The target is the CRISPR system Cms protein Csm2, or possibly one domain of it.

Target sequence: MMNGRQEKFKKIKELKKLIDQHKGLEHINLKELLKPEGGFAKEIVREAGLTISQLRKIFAEFKAIYHKYNKNPDEAKYQMYKLYPLIQYQINRDVIEKEFGYLIFSILDSLDSNPTEQNFKRTMDFMEALVAYAKTKA

Starting nanobody, numbered sequentially along the chain: QVKLEESGGGLVQAGGSLRLSCAASGRTSSIYMMGWFRQTPGKERELVAAIFLKYGRTHYADSVKGRFTISRDNAKSTVYLQMNSLKPEDTAVYYCAAFLRREYEFYWGPGTQVTVSS

The two are predicted to dock like this:
């Protein structure tokens, strides 16, 4: 109750800062991103109270982007740009926590500014981990 | 920073047409997306149509595809929603919206009532 919101989103804020500083997920240690004990993905699911329902829509959008970015980069870019207002609207409706929404914006910004294969792949790995950990949380 | 002004709402019989307009003023060069949401009492606002201004791409809710068309005036920061083949379930308050990507903010007009009678 006291300062719980600041403490609650510690891992989200930490990862967002790293993404912004390093222009994406590609330079983040894969183990620290994905591991079940103290790793970013699992702790972020816990911190933001992420559910399967919340994540399925976001995951489907990133999956579509990942499959298109090589074959049809213009369409993939549009699909990425479309996500900004869609995510913000979910924040405004209290469907997702704003801290998680802002993390997603940082990932999108990094894919826009640093569109490397490794950055896209790490983003997809992270999204898959979020879904996996949301499925196993009680 | 951005101010939106809607016009064109009113009462119309089912099967009829209306054209909504939304004029933007202020920092209009920063607008990423303009569009229309609608709301009935007791429900959340739902997206109806959007245009991504830099790319010229449009998006429509499934319930309005083929009946509604969003367009823009290149000389003005104005978007239009042409609503054809109107149905009673299209009755709602229609809100113009603008989204600014850098601020991650929506700006809203005051809303205009559209009423479709059977």
């Amino acid at each position: 109750m006291m300062n719980g919101r600041q403490e609650k989103f510690k891992k989200i804020k930490e990862l967002k800062k790293l993404i912004d500083q390093h222009k994406g997920l590609e330079h983040i240690n894969l183990k620290e991103l994905l591991k079940p004990e103290g790793g970013f993905a699992k702790e972020i699911v816990r911190e933001a109270g992420l559910t399967i329902s919340q994540l399925r829509k976001i995951f489907a959008e990133f999956k579509a982007i990942y499959h298109k970015y090589n074959k049809n980069p213009d369409e993939a870019k549009y699909q990425m740009y479309k996500l900004y207002p869609l995510i913000q609207y979910q924040i405004n409706r209290d469907v997702i926590e704003k801290e998680f929404g802002y993390l997603i914006f940082s990932i999108l910004d990094s894919l826009d500014s640093n569109p490397t294969e490794q950055n896209f792949k790490r983003t997809m790995d992270f999204m898959e981990a979020l879904v996996a950990y949301a499925k196993t949380k009680a | 920073q951005v101010k939106l002004e809607e016009s064109g709402g009113g009462l119309v019989q089912a099967g009829g047409s209306l054209r909504l307009s939304c004029a933007a003023s202020g920092r209009t060069s920063s607008i990423y997306m303009m569009g229309w949401f609608r709301q009935t009492p007791g429900k959340e606002r739902e997206l109806v149509a959007a245009i991504f201004l830099k790319y010229g791409r449009t998006h429509y809710a499934d319930s309005v595809k083929g009946r509604f068309t969003i367009s823009r005036d290149n000389a003005k920061s104005t978007v239009y929603l042409q609503m054809n083949s109107l149905k009673p379930e299209d009755t709602a308050v229609y809100y113009c919206a603008a989204f600014l990507r850098r601020e991650y903010e929506f700006y809203w007009g005051p809303g205009t009532q559209v009423t479709v009678s059977s």

None of these binders has been made or tested, so every structure and binding effect is a prediction.

The first candidate carries two swaps in the binder's CDR3 loop, Tyr104 to Arg and Phe106 to Glu. Tyr104 rests against target Phe105, and Phe106 against target Pro85, Gln88 and Tyr89. Predicted binding is far weaker, with no reliable placement of the binder. Burying charge where aromatic rings sat may be costly, though either swap could be responsible.

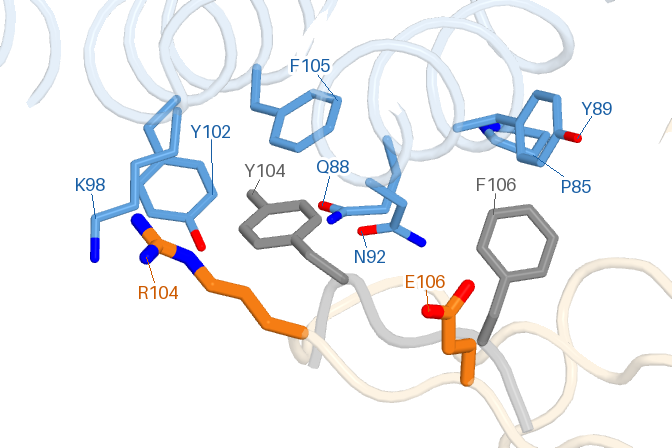
Tyr104 to Arg and Phe106 to Glu overlaid on the earlier pose near target Tyr89 and Phe105, with old side chains gray, new ones orange and target residues blue. Dashes in these pictures mark polar contacts in a single prediction; the discussion ignores those that don't recur across predictions.

In CDR1, Tyr32 to Phe alters a residue that lies against target Tyr81 and hydrogen-bonds to its backbone. The swap is predicted to be neutral and is not kept. Phenylalanine loses the bond but retains the packing, suggesting that the hydroxyl adds little.

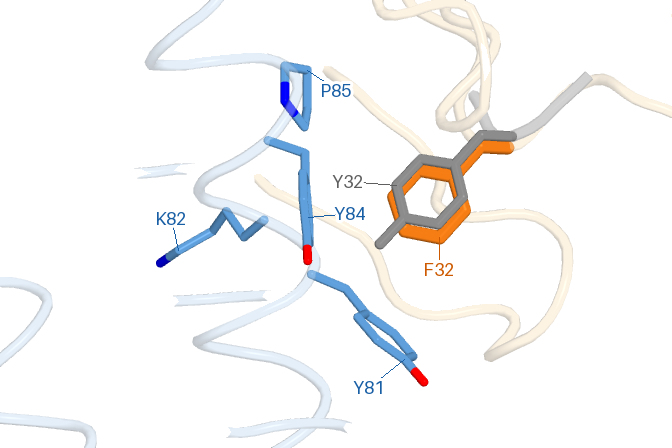
Tyr32 to Phe beside target Tyr81 and Tyr84.

Next, Phe52 to Ile in CDR2 is paired with Arg101 to Lys in CDR3. Phe52 covers target Tyr78, Lys82 and Pro85. Arg101 packs against and hydrogen-bonds to target Tyr84, and forms a salt bridge with target Asp109. The pair is predicted to be strongly deleterious. No dependable complex emerges, and this candidate alone cannot separate the two effects.

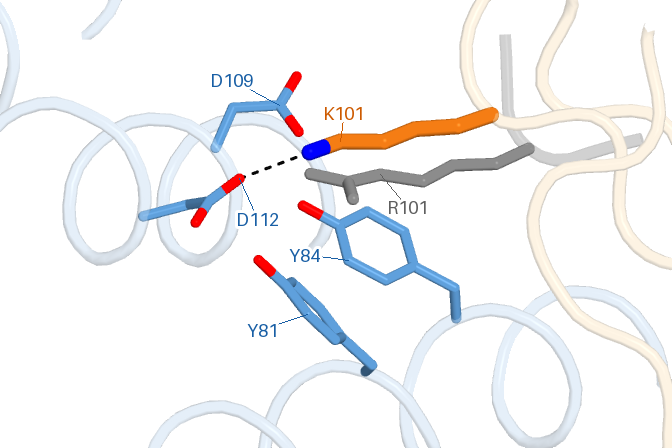
Arg101 to Lys near target Tyr84 and Asp109.

Thr58 to Trp and Phe99 to Trp both add bulk. Thr58, in CDR2, only grazes target Tyr78, while Phe99, in CDR3, sits against target Tyr84, Pro85 and Gln88. The modelled interaction gets weaker, and the binder's position becomes uncertain. A double ring may be harder to accommodate at the closely packed position 99.

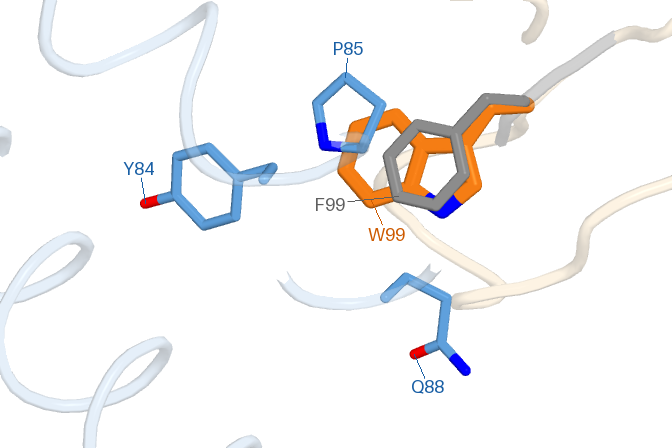
Phe99 to Trp overlaid on the earlier pose, by target Tyr84, Pro85 and Gln88.

Another candidate combines Phe99 to Tyr with Tyr104 to Trp, enlarging the rings that meet target Tyr84, Pro85 and Gln88 and, from position 104, target Phe105. Predicted binding is much weaker, with no trustworthy pose. Both positions stay aromatic, so ring size or hydroxyl placement may matter.

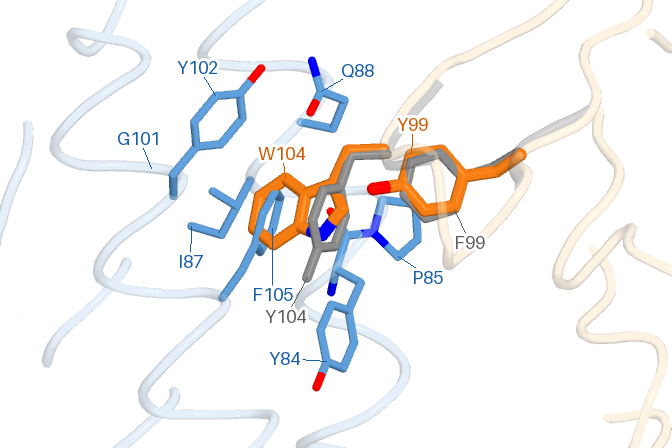
Phe99 to Tyr and Tyr104 to Trp overlaid on the earlier pose, near target Pro85 and Phe105.

Arg101 to Lys now appears alone, keeping a positive charge at the position that engages target Tyr84 and Asp109. It is predicted to be beneficial, and this candidate becomes the running best. Lysine still lies against Tyr84 but lacks the hydrogen bond and salt bridge, so its contacts do not explain the gain. The result does point to Ile52 as the likely liability in the earlier pair, perhaps because it cannot cover the same surface as a flat ring.

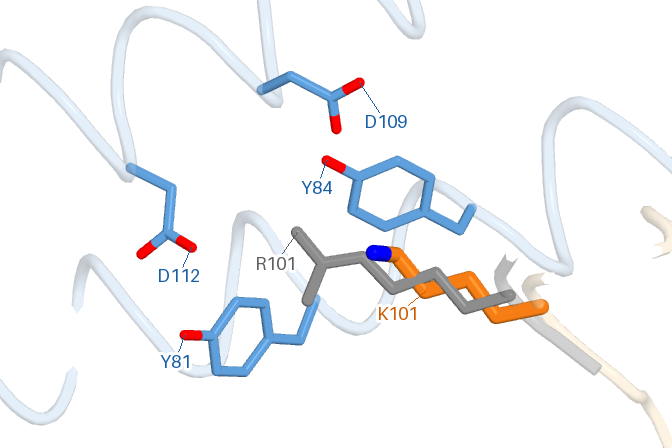
Arg101 to Lys with target Tyr81, Tyr84 and Asp109.

On this background come Arg57 to Ile and Phe99 to Ser. Arg57, in CDR2, forms a salt bridge with target Glu75 and leans on target Tyr78, while Phe99 covers the patch around target Pro85. The modelled interaction gets far weaker, and no pose is convincing. Losing the charge, the ring or both could account for this.

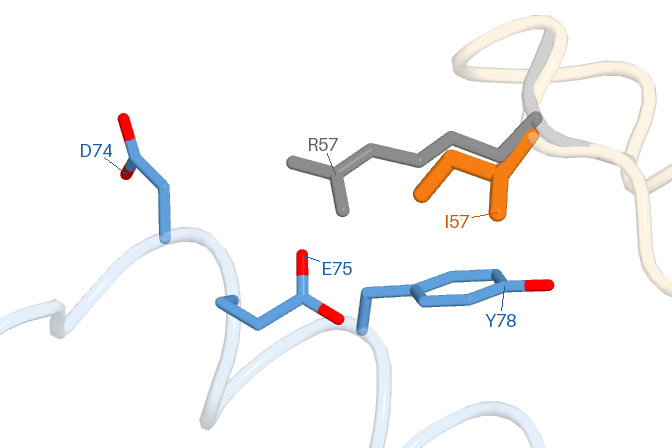
Arg57 to Ile overlaid on the earlier pose, beside target Glu75 and Tyr78.

Arg57 to Lys tries a different positive group against target Glu75 and Tyr78. Predicted binding is weaker. The Tyr78 contact survives but the salt bridge does not, probably because lysine lacks the reach of arginine's broad, flat tip.

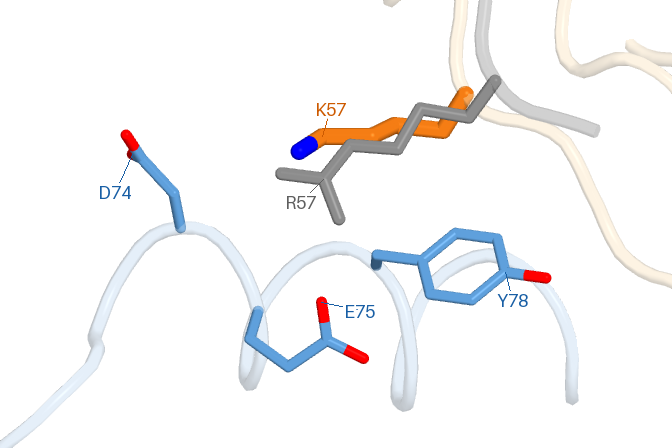
Arg57 to Lys near target Asp74, Glu75 and Tyr78.

Phe106 to Met puts a flexible chain in place of the ring touching target Pro85, Gln88 and Tyr89. The swap is predicted to be deleterious. Methionine retains only Pro85, and the binder's Tyr32 loses its hydrogen bond. Binder framework residue Glu44 gains a salt bridge to target Lys57, but this apparently cannot offset the lost packing.

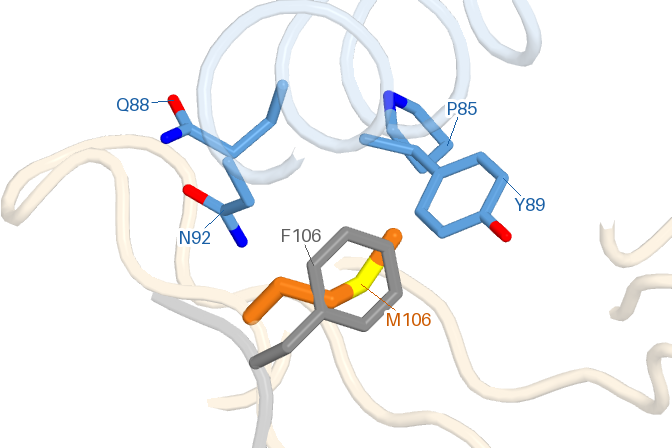
Phe106 to Met beside target Pro85, Gln88 and Tyr89.

Phe99 to Pro and Tyr104 to Phe follow together. Phe99 still meets target Tyr84, Pro85 and Gln88. In the running best, Tyr104 touches target Gln88, Tyr102 and Phe105, and makes a backbone hydrogen bond with Gln88. Predicted binding is far weaker, and the binder has no well-defined position. Proline is the likelier cause, since it both removes an aromatic ring and constrains the backbone.

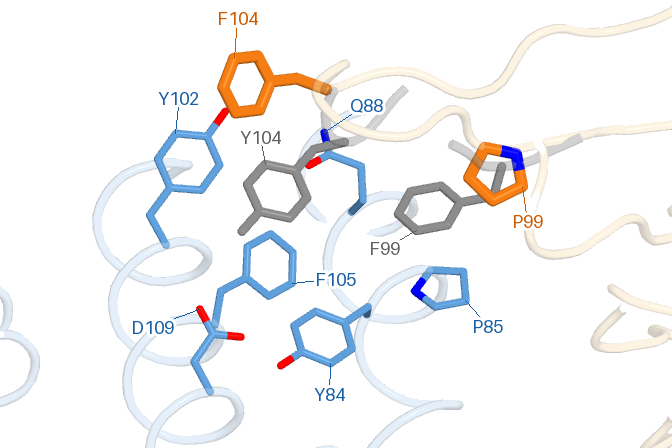
Phe99 to Pro and Tyr104 to Phe overlaid on the earlier pose, near target Tyr84, Gln88 and Tyr102.

The next candidate joins Tyr32 to Lys with Phe106 to Tyr. Tyr32 now contacts target Pro85 as well as Tyr81, and Phe106 lies on target Pro85, Gln88 and Tyr89. Together the swaps are predicted to be highly deleterious, leaving no credible complex. Each brings a polar group to a largely nonpolar contact, and either might disrupt it.

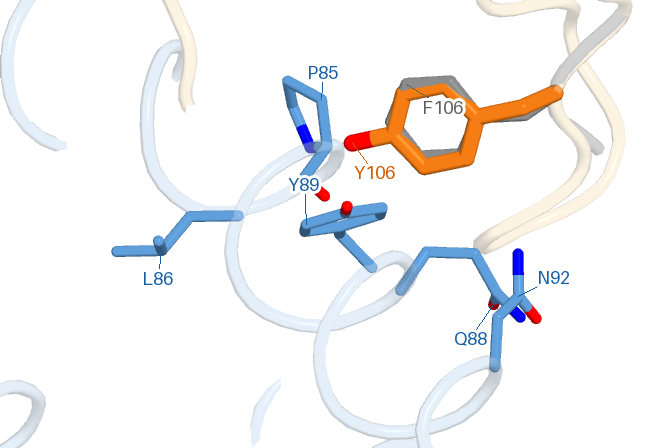
Phe106 to Tyr overlaid on the earlier pose, by target Pro85, Leu86 and Tyr89.

Phe106 to Gly removes the side chain facing target Pro85, Gln88 and Tyr89. The modelled interaction gets much weaker, and the binder cannot be placed with confidence. Glycine probably leaves a gap and loosens the loop.

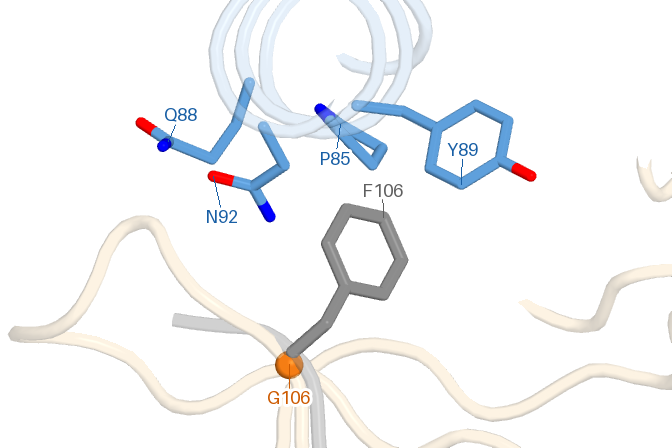
Phe106 to Gly overlaid on the earlier pose, near target Gln88 and Tyr89.

Arg57 to Phe and Thr58 to Tyr make two CDR2 neighbors aromatic. Arg57 engages target Glu75 and Tyr78, and in the running best Thr58 has a backbone hydrogen bond with Tyr78. Predicted binding is about the same, so neither swap is kept. Phe57 spreads over target Lys77, Tyr78 and Tyr81, Tyr58 only brushes Tyr78, and the binder's His59 gains a hydrogen bond to Tyr78. These new contacts may compensate for the missing salt bridge.

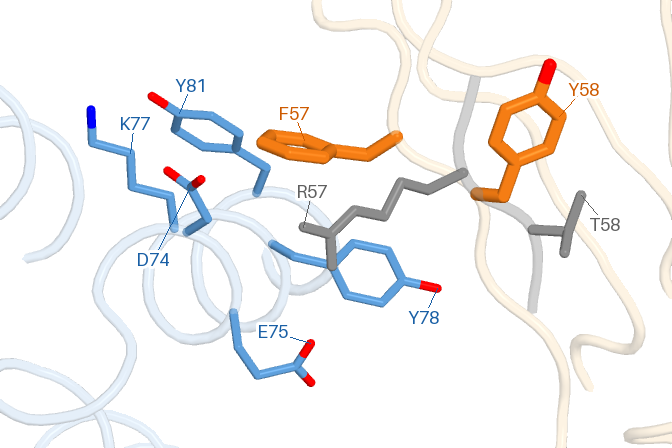
Arg57 to Phe and Thr58 to Tyr near target Lys77, Tyr78 and Tyr81.

Thr58 to Trp returns, this time with Phe106 to Leu. The old residues provide the backbone bond with target Tyr78 and the packing against target Pro85, Gln88 and Tyr89, respectively. The modelled interaction gets stronger, and both swaps join the running best. Trp58 makes little contact, while Leu106 keeps the Tyr89 contact that methionine lost. Binder Glu44 gains target Lys57 and Tyr89, and binder Phe37 moves from Tyr89 to target Leu86, although Phe52 loses some packing. Leucine may let the framework settle more favorably, but neither swap can be credited alone.

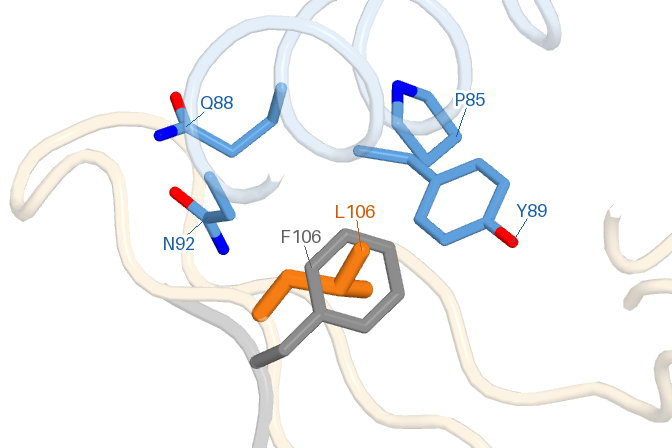
Phe106 to Leu beside target Pro85, Gln88 and Tyr89.

Met34 to Ile, in CDR1, is combined with Tyr104 to Arg. Met34 has no consistent target contact, whereas Tyr104 lies on target Tyr102 and Phe105 and bonds through its backbone to target Gln88. The pair is predicted to be beneficial and becomes the running best. Ile34 also stays off the target. Arg104 keeps Gln88 and Tyr102, but loses Phe105 and approaches the like charge of target Lys16, so its contacts do not explain the gain. Added packing by binder Tyr32 on target Tyr81, and by binder Phe52 and His59 on target Tyr78, may contribute. Since Arg104 is tolerated here, Glu106 looks the likelier problem in the first candidate.

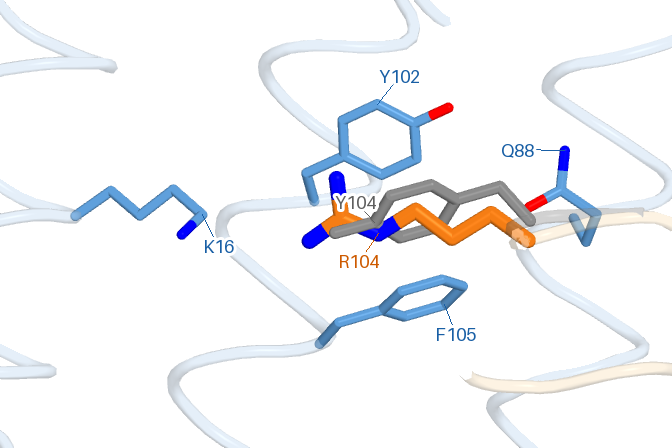
Tyr104 to Arg among target Lys16, Gln88, Tyr102 and Phe105.

The overall best design carries Met34 to Ile, Thr58 to Trp, Arg101 to Lys, Tyr104 to Arg and Phe106 to Leu. Its interface is confidently modelled, and its predicted binding is far stronger than that of the starting nanobody.

Its sequence: QVKLEESGGGLVQAGGSLRLSCAASGRTSSIYMIGWFRQTPGKERELVAAIFLKYGRWHYADSVKGRFTISRDNAKSTVYLQMNSLKPEDTAVYYCAAFLKRERELYWGPGTQVTVSS

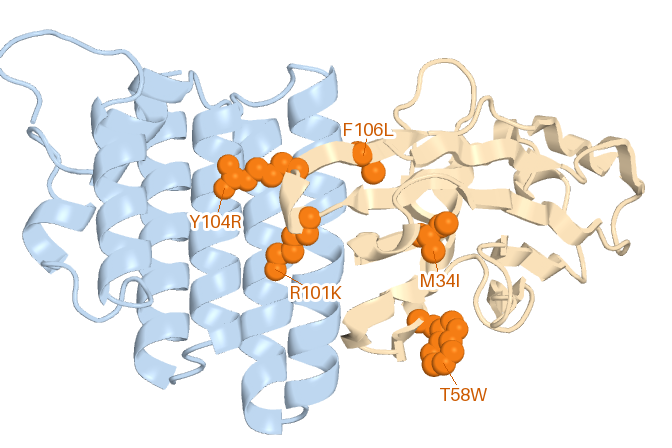
The whole final complex, with the target pale blue, the binder pale orange and side chains that differ from the start as orange spheres.

The predictions favor a binder that covers the target's helical surface of Tyr78, Tyr81, Tyr84, Pro85, Gln88 and Tyr89 with closely fitting aromatic and hydrophobic side chains. Phenylalanine is worth keeping at binder positions 52 and 99: every candidate replacing either has weaker predicted binding, though each also carries a second swap. Position 32 accepts either tyrosine or phenylalanine against target Tyr81. Position 106 suits a nonpolar side chain that reaches target Tyr89, such as leucine or phenylalanine, and the framework's Trp108 and Arg45 also pack on that tyrosine.

Charges are favored around this core. In the best design, binder Glu44 pairs with target Lys57 and Arg93, and binder Lys101 lies on target Tyr84 and now reaches Asp109. Position 104 accommodates tyrosine or arginine against target Tyr102, with its backbone bonded to target Gln88. The predictions argue against lysine at binder position 57, against glycine or methionine at 106 and, less certainly, against introducing charge at 32 or 106.